Minibinder designs against a DUF2262 domain-containing protein

Target, a DUF2262 domain-containing protein from Bacteroidota: MDLFDSEKKERTILDLFTYDLTTFFYGDYEEVDSKETEETFMIVYEKNLPWTELNSFDTVQFRVFFDKHNITGSNPINVKLLSKETIVDIDNVKSVIEQVYELYGKDDEEKAEWSNQDKIDFLRKDLKRIWTIEKGESFVTLYYNDDENFVLNILFLNNLIKHTGKYLDIK

Starting design, a 77-residue minibinder: GIYPRMVENTLKQELAKVQKAKAEANGSPESKKAVFFATSRFYLIVGVYKFLAEDFPKDKEELDRIFKEQIDKAKAL

Here is the predicted structure of the unmutated complex.
């Protein structure tokens, strides 16, 4: 069971950092893209969240990065939560900021908890918050993309994908 | 900007690991593996941030300059 198959409607930032994210291979994710650079191969897996009318994020993507030489034994994973069609709930954005602050402290611009300036930035579709975590092993980014979708982006640079046989059919 | 600075610092840290591995290399199979591992990881992380740059289009030009600079430094090692 992956993190996003729970009937629990609320998910925490701590869950994203503590749950075995490779369990997404056993979920009903669709491979929606694959891309290659000179250095890296990436596969994008996507799922619509089944309870979206009560959630600010209606889409989850797992972006898995592969060393083209398969030498490092490490597969960075980018978890991206998107609000494509739902209305972003400002209280959920505040909750995310408060949770990251409680776990990891001030962001990279030395901003602390949710502030009136964050509210102004959110309403102007200008909000951006970035945390560098554990000396660059993980990153949390909140921002609006070019389509004005609100995004919670978490990058794990030192995540290993364990092969279990159960996901040999990953598209 | 703050995001390109974060990316630059991360790439500098990974490149420093490559430099250290090369400085400590002595021709042994273990040291050769350490250099190869550090180098491969540096390029993997460059690739990660190249993909993520699509999410930060206002920073793309600065990010591309950072990628080129760090890659050029890596090739010079």
């Amino acid at each position: 069971m992956d993190l996003f198959d729970s009937e629990k409607k609320e998910r925490t930032i701590l869950d994203l950092f503590t749950y075995d994210l490779t369990t997404f291979f056993y979920g009903d994710y669709e491979e929606v893209d694959s891309k290659e650079t000179e250095e890296t191969f990436m596969i994008v897996y996507e799922k619509n969240l089944p309870w979206t009318e009560l959630n600010s994020f209606d889409t989850v993507q797992f972006r898995v990065f592969f060393d083209k030489h398969n030498i490092t034994g490490s597969n960075p994973i980018n978890v991206k939560l998107l609000s494509k069609e739902t209305i972003v709930d400002i209280d959920n954005v505040k909750s995310v900021i408060e949770q990251v602050y409680e776990l990891y402290g001030k962001d990279d611009e030395e901003k602390a908890e949710w502030s009136n300036q964050d509210k102004i930035d959110f309403l102007r579709k200008d909000l951006k918050r970035i945390w560098t975590i554990e000396k660059g092993e993980s990153f949390v980014t909140l921002y609006y993309n070019d389509d004005e979708n609100f995004v919670l982006n978490i990058l794990f640079l030192n995540n290993l994908i364990k092969h279990t046989g159960k996901y040999l059919d990953i598209k | 900007g703050i995001y390109p600075r974060m990316v630059e610092n991360t790439l500098k840290q990974e490149l420093a690991k490559v430099q250290k591995a090369k400085a400590e290399a002595n021709g042994s199979p273990e040291s050769k593996k350490a250099v190869f591992f550090a180098t491969s990881r540096f390029y993997l992380i460059v690739g990660v941030y190249k993909f993520l740059a699509e999410d930060f289009p206002k920073d793309k030009e600065e990010l591309d300059r950072i990628f080129k600079e760090q890659i050029d430094k890596a090739k010079a090692l």

The site lay across the target's strands and the loops around them. Its nonpolar side chains included F65, P76, I130, F139, L155 and L157, with charged residues such as K35, R63 and K80 to one side and a loop bearing I71 and T72 to another. The binder laid its second helix across this surface, with further contacts from its first and third helices. Nothing was measured in the lab: all structures were computed, and each outcome was judged from the predicted interface.

Design 1. The first change was I2M, at the start of the binder's first helix, where the isoleucine rested against target residues D108 and E109. In terms of predicted binding, it was neither a gain nor a loss relative to the starting design. The methionine kept E109 and exchanged D108 for K128 and I130. A flexible side chain at the end of a helix can probably settle in several places of similar value. The isoleucine was kept.

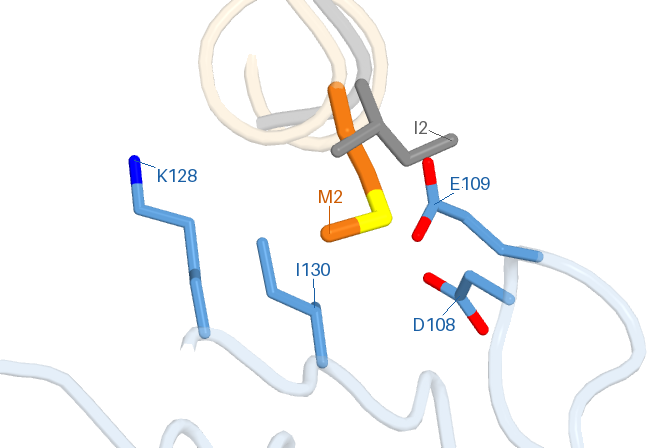
The I2M change near target D108, E109, K128 and I130, with the old side chain in gray, the new one in orange and target residues in blue. These views use one predicted model apiece and draw its polar contacts as dashes; the text counts only contacts that most of the models share.

Design 2. V48F placed an aromatic ring in the middle of the binder's second helix, where the valine sat against target F65, P76 and L155. In comparison to the starting design, this binder showed a predicted loss of affinity. The ring kept those contacts and also reached target L157, but binder F56 lost touch with target T141, and binder D59 lost its salt bridge to target K128. The ring was probably too large for the space and displaced the rest of the binder. The change was dropped.

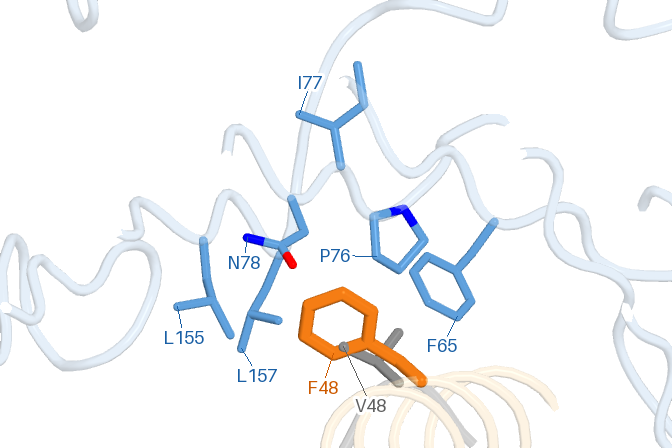
V48F among target F65, P76, L155 and L157.

Design 3. I71F altered the binder's own residue 71, in the third helix, which only grazed target E39. Modelled binding stayed where it was. The phenylalanine brushed target E38 just as lightly. This position seemed too far from the target for a larger hydrophobic side chain to bury anything useful, and the starting design remained the best so far.

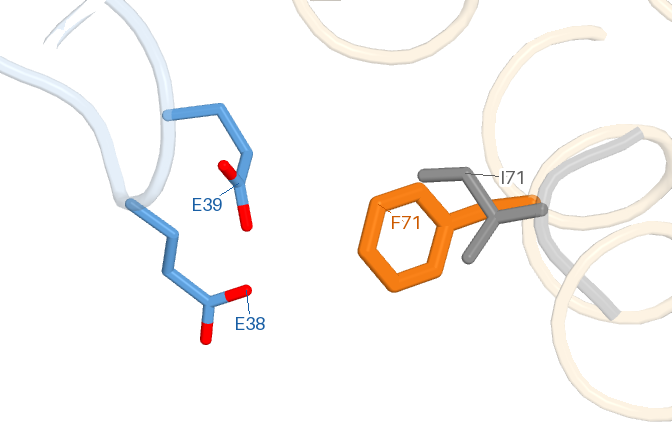
The binder's I71F change beside target E38 and E39.

Design 4. Y49F removed the hydroxyl from a tyrosine in the binder's second helix that lay against target L155. The change pushed predicted binding sharply upward. The phenylalanine packed against target F139 as well as L155, and binder I2 picked up a contact with target I130. Burying a hydroxyl is costly unless it finds a hydrogen-bond partner, and these nonpolar side chains offered none, so the plain ring probably fitted the patch better. This became the best design so far, and Y49F was carried forward.

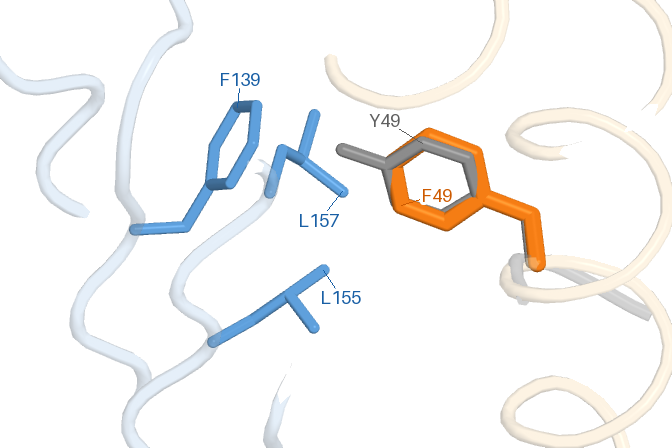
Y49F with target F139, L155 and L157.

Design 5. I45F enlarged the binder residue one helical turn before F49, where the isoleucine contacted target L157. It appeared to leave predicted affinity far lower than in the best design so far. The phenylalanine still touched L157 and found no new partner, while binder D55 came to rest against target Y143. These contacts did not explain so large a loss, although a rigid ring may have fitted poorly in a space suited to isoleucine. The change was dropped.

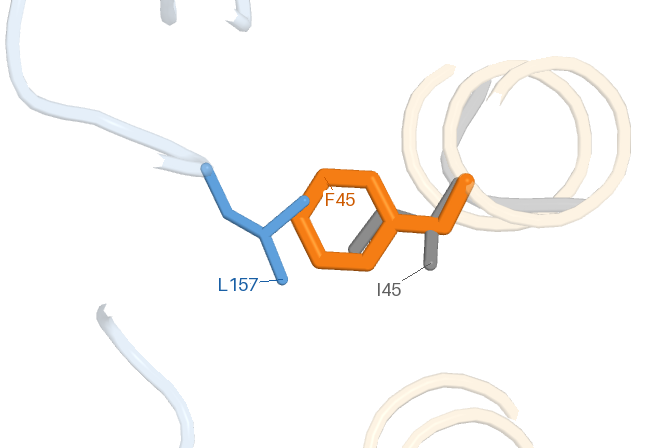
I45F next to target L157.

Design 6. D55N replaced an aspartate at the end of the binder's second helix with its neutral counterpart. The aspartate had formed salt bridges with target R63 and K80. In terms of predicted binding, this was a large step backward from the best design so far. The asparagine hydrogen-bonded to target K80 and Y143 and packed against Y143, and binder E54 formed a salt bridge with R63, but these did not make up the difference. Since the two side chains are nearly the same size, the likely cause was the missing negative charge beside the target's basic residues. The aspartate was kept.

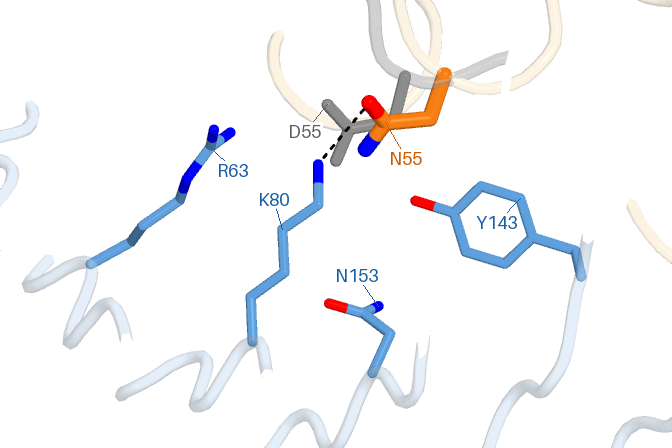
D55N facing target R63, K80, Y143 and N153.

Design 7. Y3W put a larger aromatic group in the binder's first helix, where the tyrosine leaned on target I130. Compared with the best design so far, the tryptophan variant showed a loss of computed affinity. It too leaned on I130 without gaining a partner, and elsewhere binder D55 gained a hydrogen bond and packing with target Y143. The contacts gave no clear reason for the loss. The tyrosine stayed.

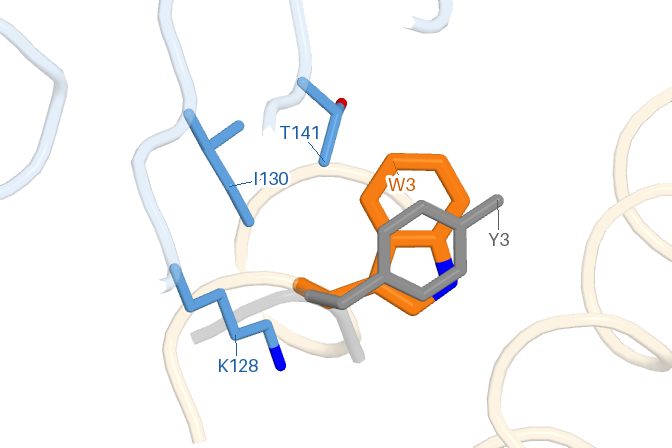
Y3W near target K128, I130 and T141.

Design 8. K58N removed a positive charge from the start of the binder's third helix, where the lysine made only glancing contact with target D146. Predicted binding held level with the best design so far. The asparagine had no lasting contact with the target, and binder L44 added one with target T72. Opposite charges that scarcely meet on an exposed surface usually contribute little, which may be why the lysine was not missed. The change was not adopted.

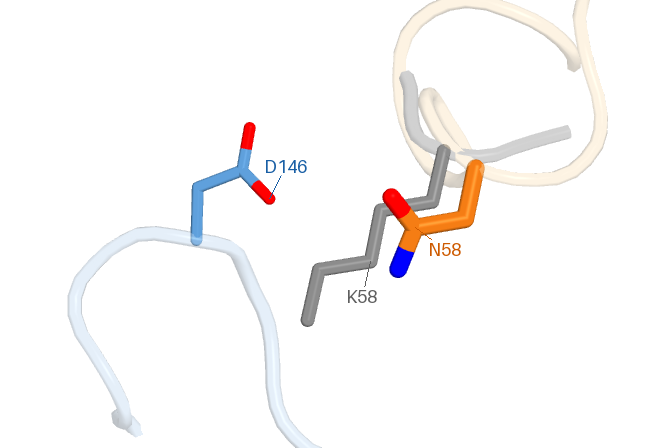
K58N near target D146.

Design 9. F37L exchanged a ring for a smaller aliphatic side chain early in the binder's second helix, where the phenylalanine touched target T72. The change moved modelled binding neither up nor down. The leucine touched the neighboring target residue, I71, instead. This loop at the rim of the site seemed to accept either hydrophobic shape, and the phenylalanine was retained.

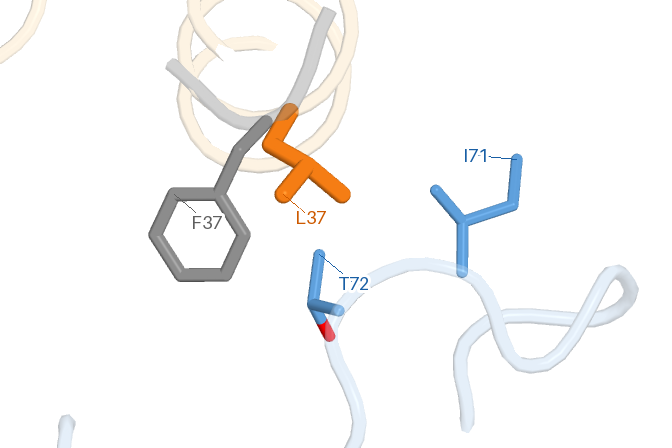
F37L against target I71 and T72.

Design 10. V48F was tried again, now in the binder carrying F49, with the valine still seated against target F65, P76 and L155. It left predicted affinity much lower than in the best design so far. The new ring again kept these contacts and reached target L157, but binder F49 lost its packing against target F139 and L155, and binder F56 again came away from target T141. The ring at 48 probably crowded its neighbor off the hydrophobic patch. That would have undone the benefit of Y49F and could explain why the loss was larger than in design 2. The valine was kept.

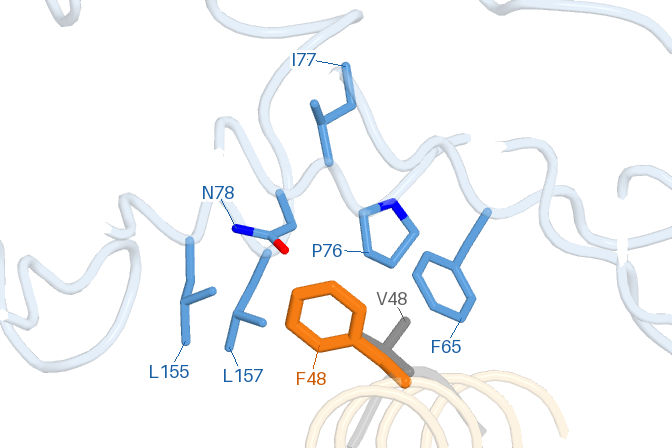
V48F in the F49 binder, among target F65, P76, L155 and L157.

Design 11. F36E put a charged side chain in place of a binder phenylalanine that rested on target I71, early in the second helix. In terms of predicted binding, it was an improvement over the best design so far. The glutamate still packed against I71 and made no salt bridge with the target, while in the first helix binder Q13 gained a hydrogen bond to the backbone of target K135. The local contacts did not explain the gain. Possibly this rim position was exposed enough to suit a polar side chain, or losing the ring let the binder settle a little differently. The design with F36E and Y49F became the best so far.

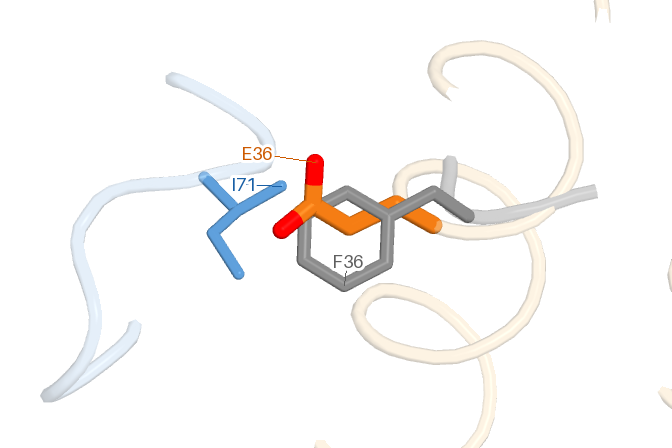
The binder's F36E change beside target I71.

Design 12. E36K reversed the charge at the same binder position, where the glutamate lay against target I71. Relative to the best design so far, the lysine variant showed no real change in expected affinity. The lysine lay against I71 too. Both residues can offer a short hydrocarbon stretch to a neighbor while leaving their charge in water, so the gain in design 11 probably owed more to replacing the ring than to adding a negative charge. The glutamate was kept.

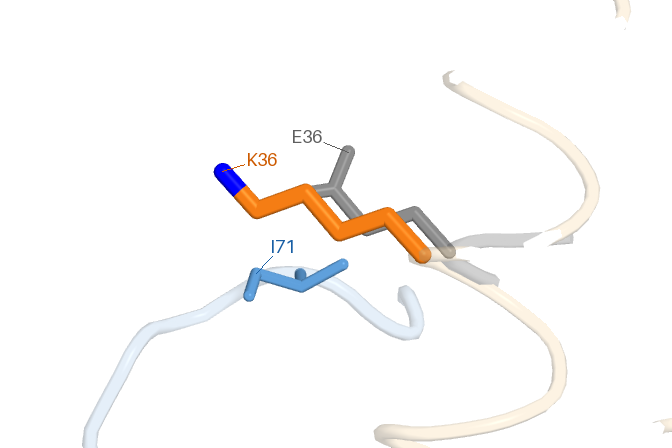
The binder's E36K change beside target I71.

Design 13. F49Y restored the hydroxyl at binder position 49, where the phenylalanine packed against target F139 and L155. Predicted binding got worse than in the best design so far. The tyrosine held on to L155 but lost F139. Binder Q13 also lost its hydrogen bond to the backbone of target K135, while binder I2 gained a contact with target D108. This mirrored design 4 and supported the inference that the patch preferred a wholly nonpolar ring. The phenylalanine stayed.

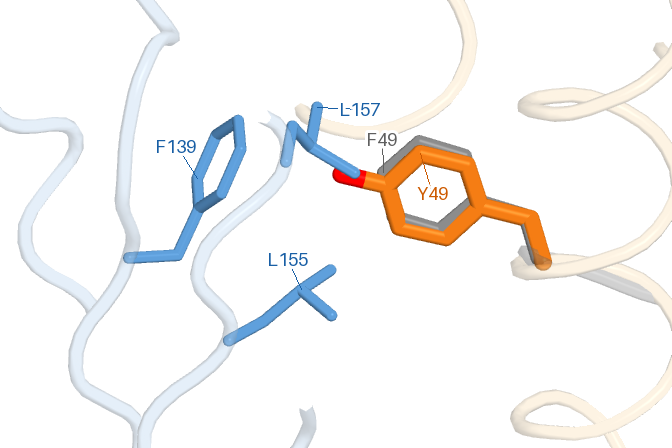
F49Y with target F139, L155 and L157.

Design 14. V48I lengthened the binder's valine by one carbon at its seat against target F65, P76 and L155. Computed binding remained about level with the best design so far. The isoleucine kept the same partners, but other contacts shifted. Binder L52 lost target L155, D55 lost its salt bridge to target R63 and gained a hydrogen bond to target Y143, F56 moved from target T141 to K128, and I2 gained target D108. The space apparently had room for a little more bulk, though not for the ring in designs 2 and 10. The valine was retained.

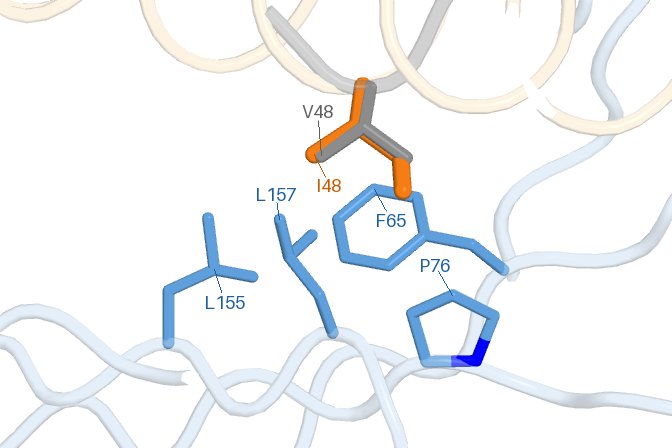
V48I among target F65, P76, L155 and L157.

Design 15. L44P introduced a proline into the binder's second helix, where the leucine contacted target D67 and P76. It appeared to leave predicted affinity lower than in the best design so far. The proline kept those contacts and added target F66, but earlier in the helix binder E36 and S40 lost target I71, and binder F37 lost target T72. In the first helix, I2 gained target D108 and K17 formed a salt bridge with target E137, which also came close to the like-charged binder E14. Proline cannot donate a backbone hydrogen bond, so it probably distorted the second helix and lifted its beginning off the target loop. The change was dropped.

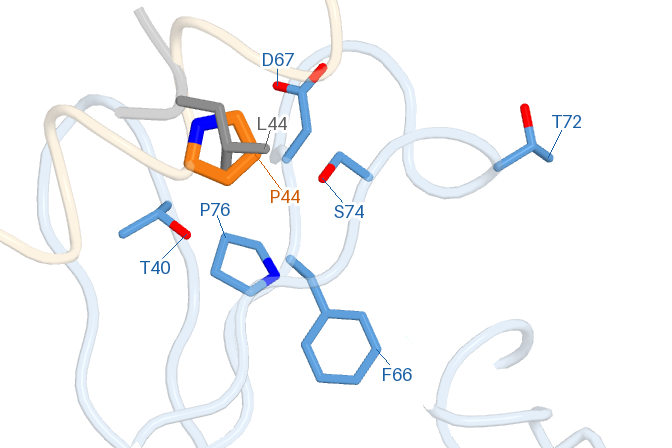
L44P near target F66, D67, T72 and P76.

The best design overall was design 11, which carried F36E and Y49F. It was predicted to bind far better than the starting design, and its interface was modelled with confidence.

Final sequence: GIYPRMVENTLKQELAKVQKAKAEANGSPESKKAVEFATSRFYLIVGVFKFLAEDFPKDKEELDRIFKEQIDKAKAL

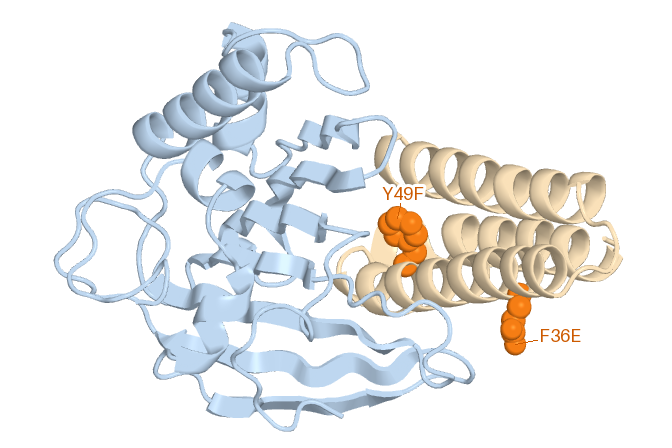
The whole final complex, with the target in pale blue, the binder in pale orange and the side chains changed by F36E and Y49F as orange spheres.

For this target, the predictions favored an unbroken helix with closely fitted nonpolar side chains over the strands. On the binder, that meant leucine rather than proline at 44, isoleucine at 45 against target L157, valine or isoleucine at 48 against target F65, P76 and L155, and phenylalanine rather than tyrosine at 49 against target F139 and L155. Binder F51, L52 and F56 also contributed to the modelled interface, but were never varied. Beside this hydrophobic center, the predictions strongly favored keeping the negative charge of binder D55 opposite target R63 and K80.

At the rim, they favored a long polar side chain of either charge at binder position 36, and were indifferent to the changes tried at 2, 37, 58 and 71. They disfavored larger rings at binder positions 3, 45 and 48, so hydrophobic side chains were best matched to the available space, with no predicted reward for bulk alone.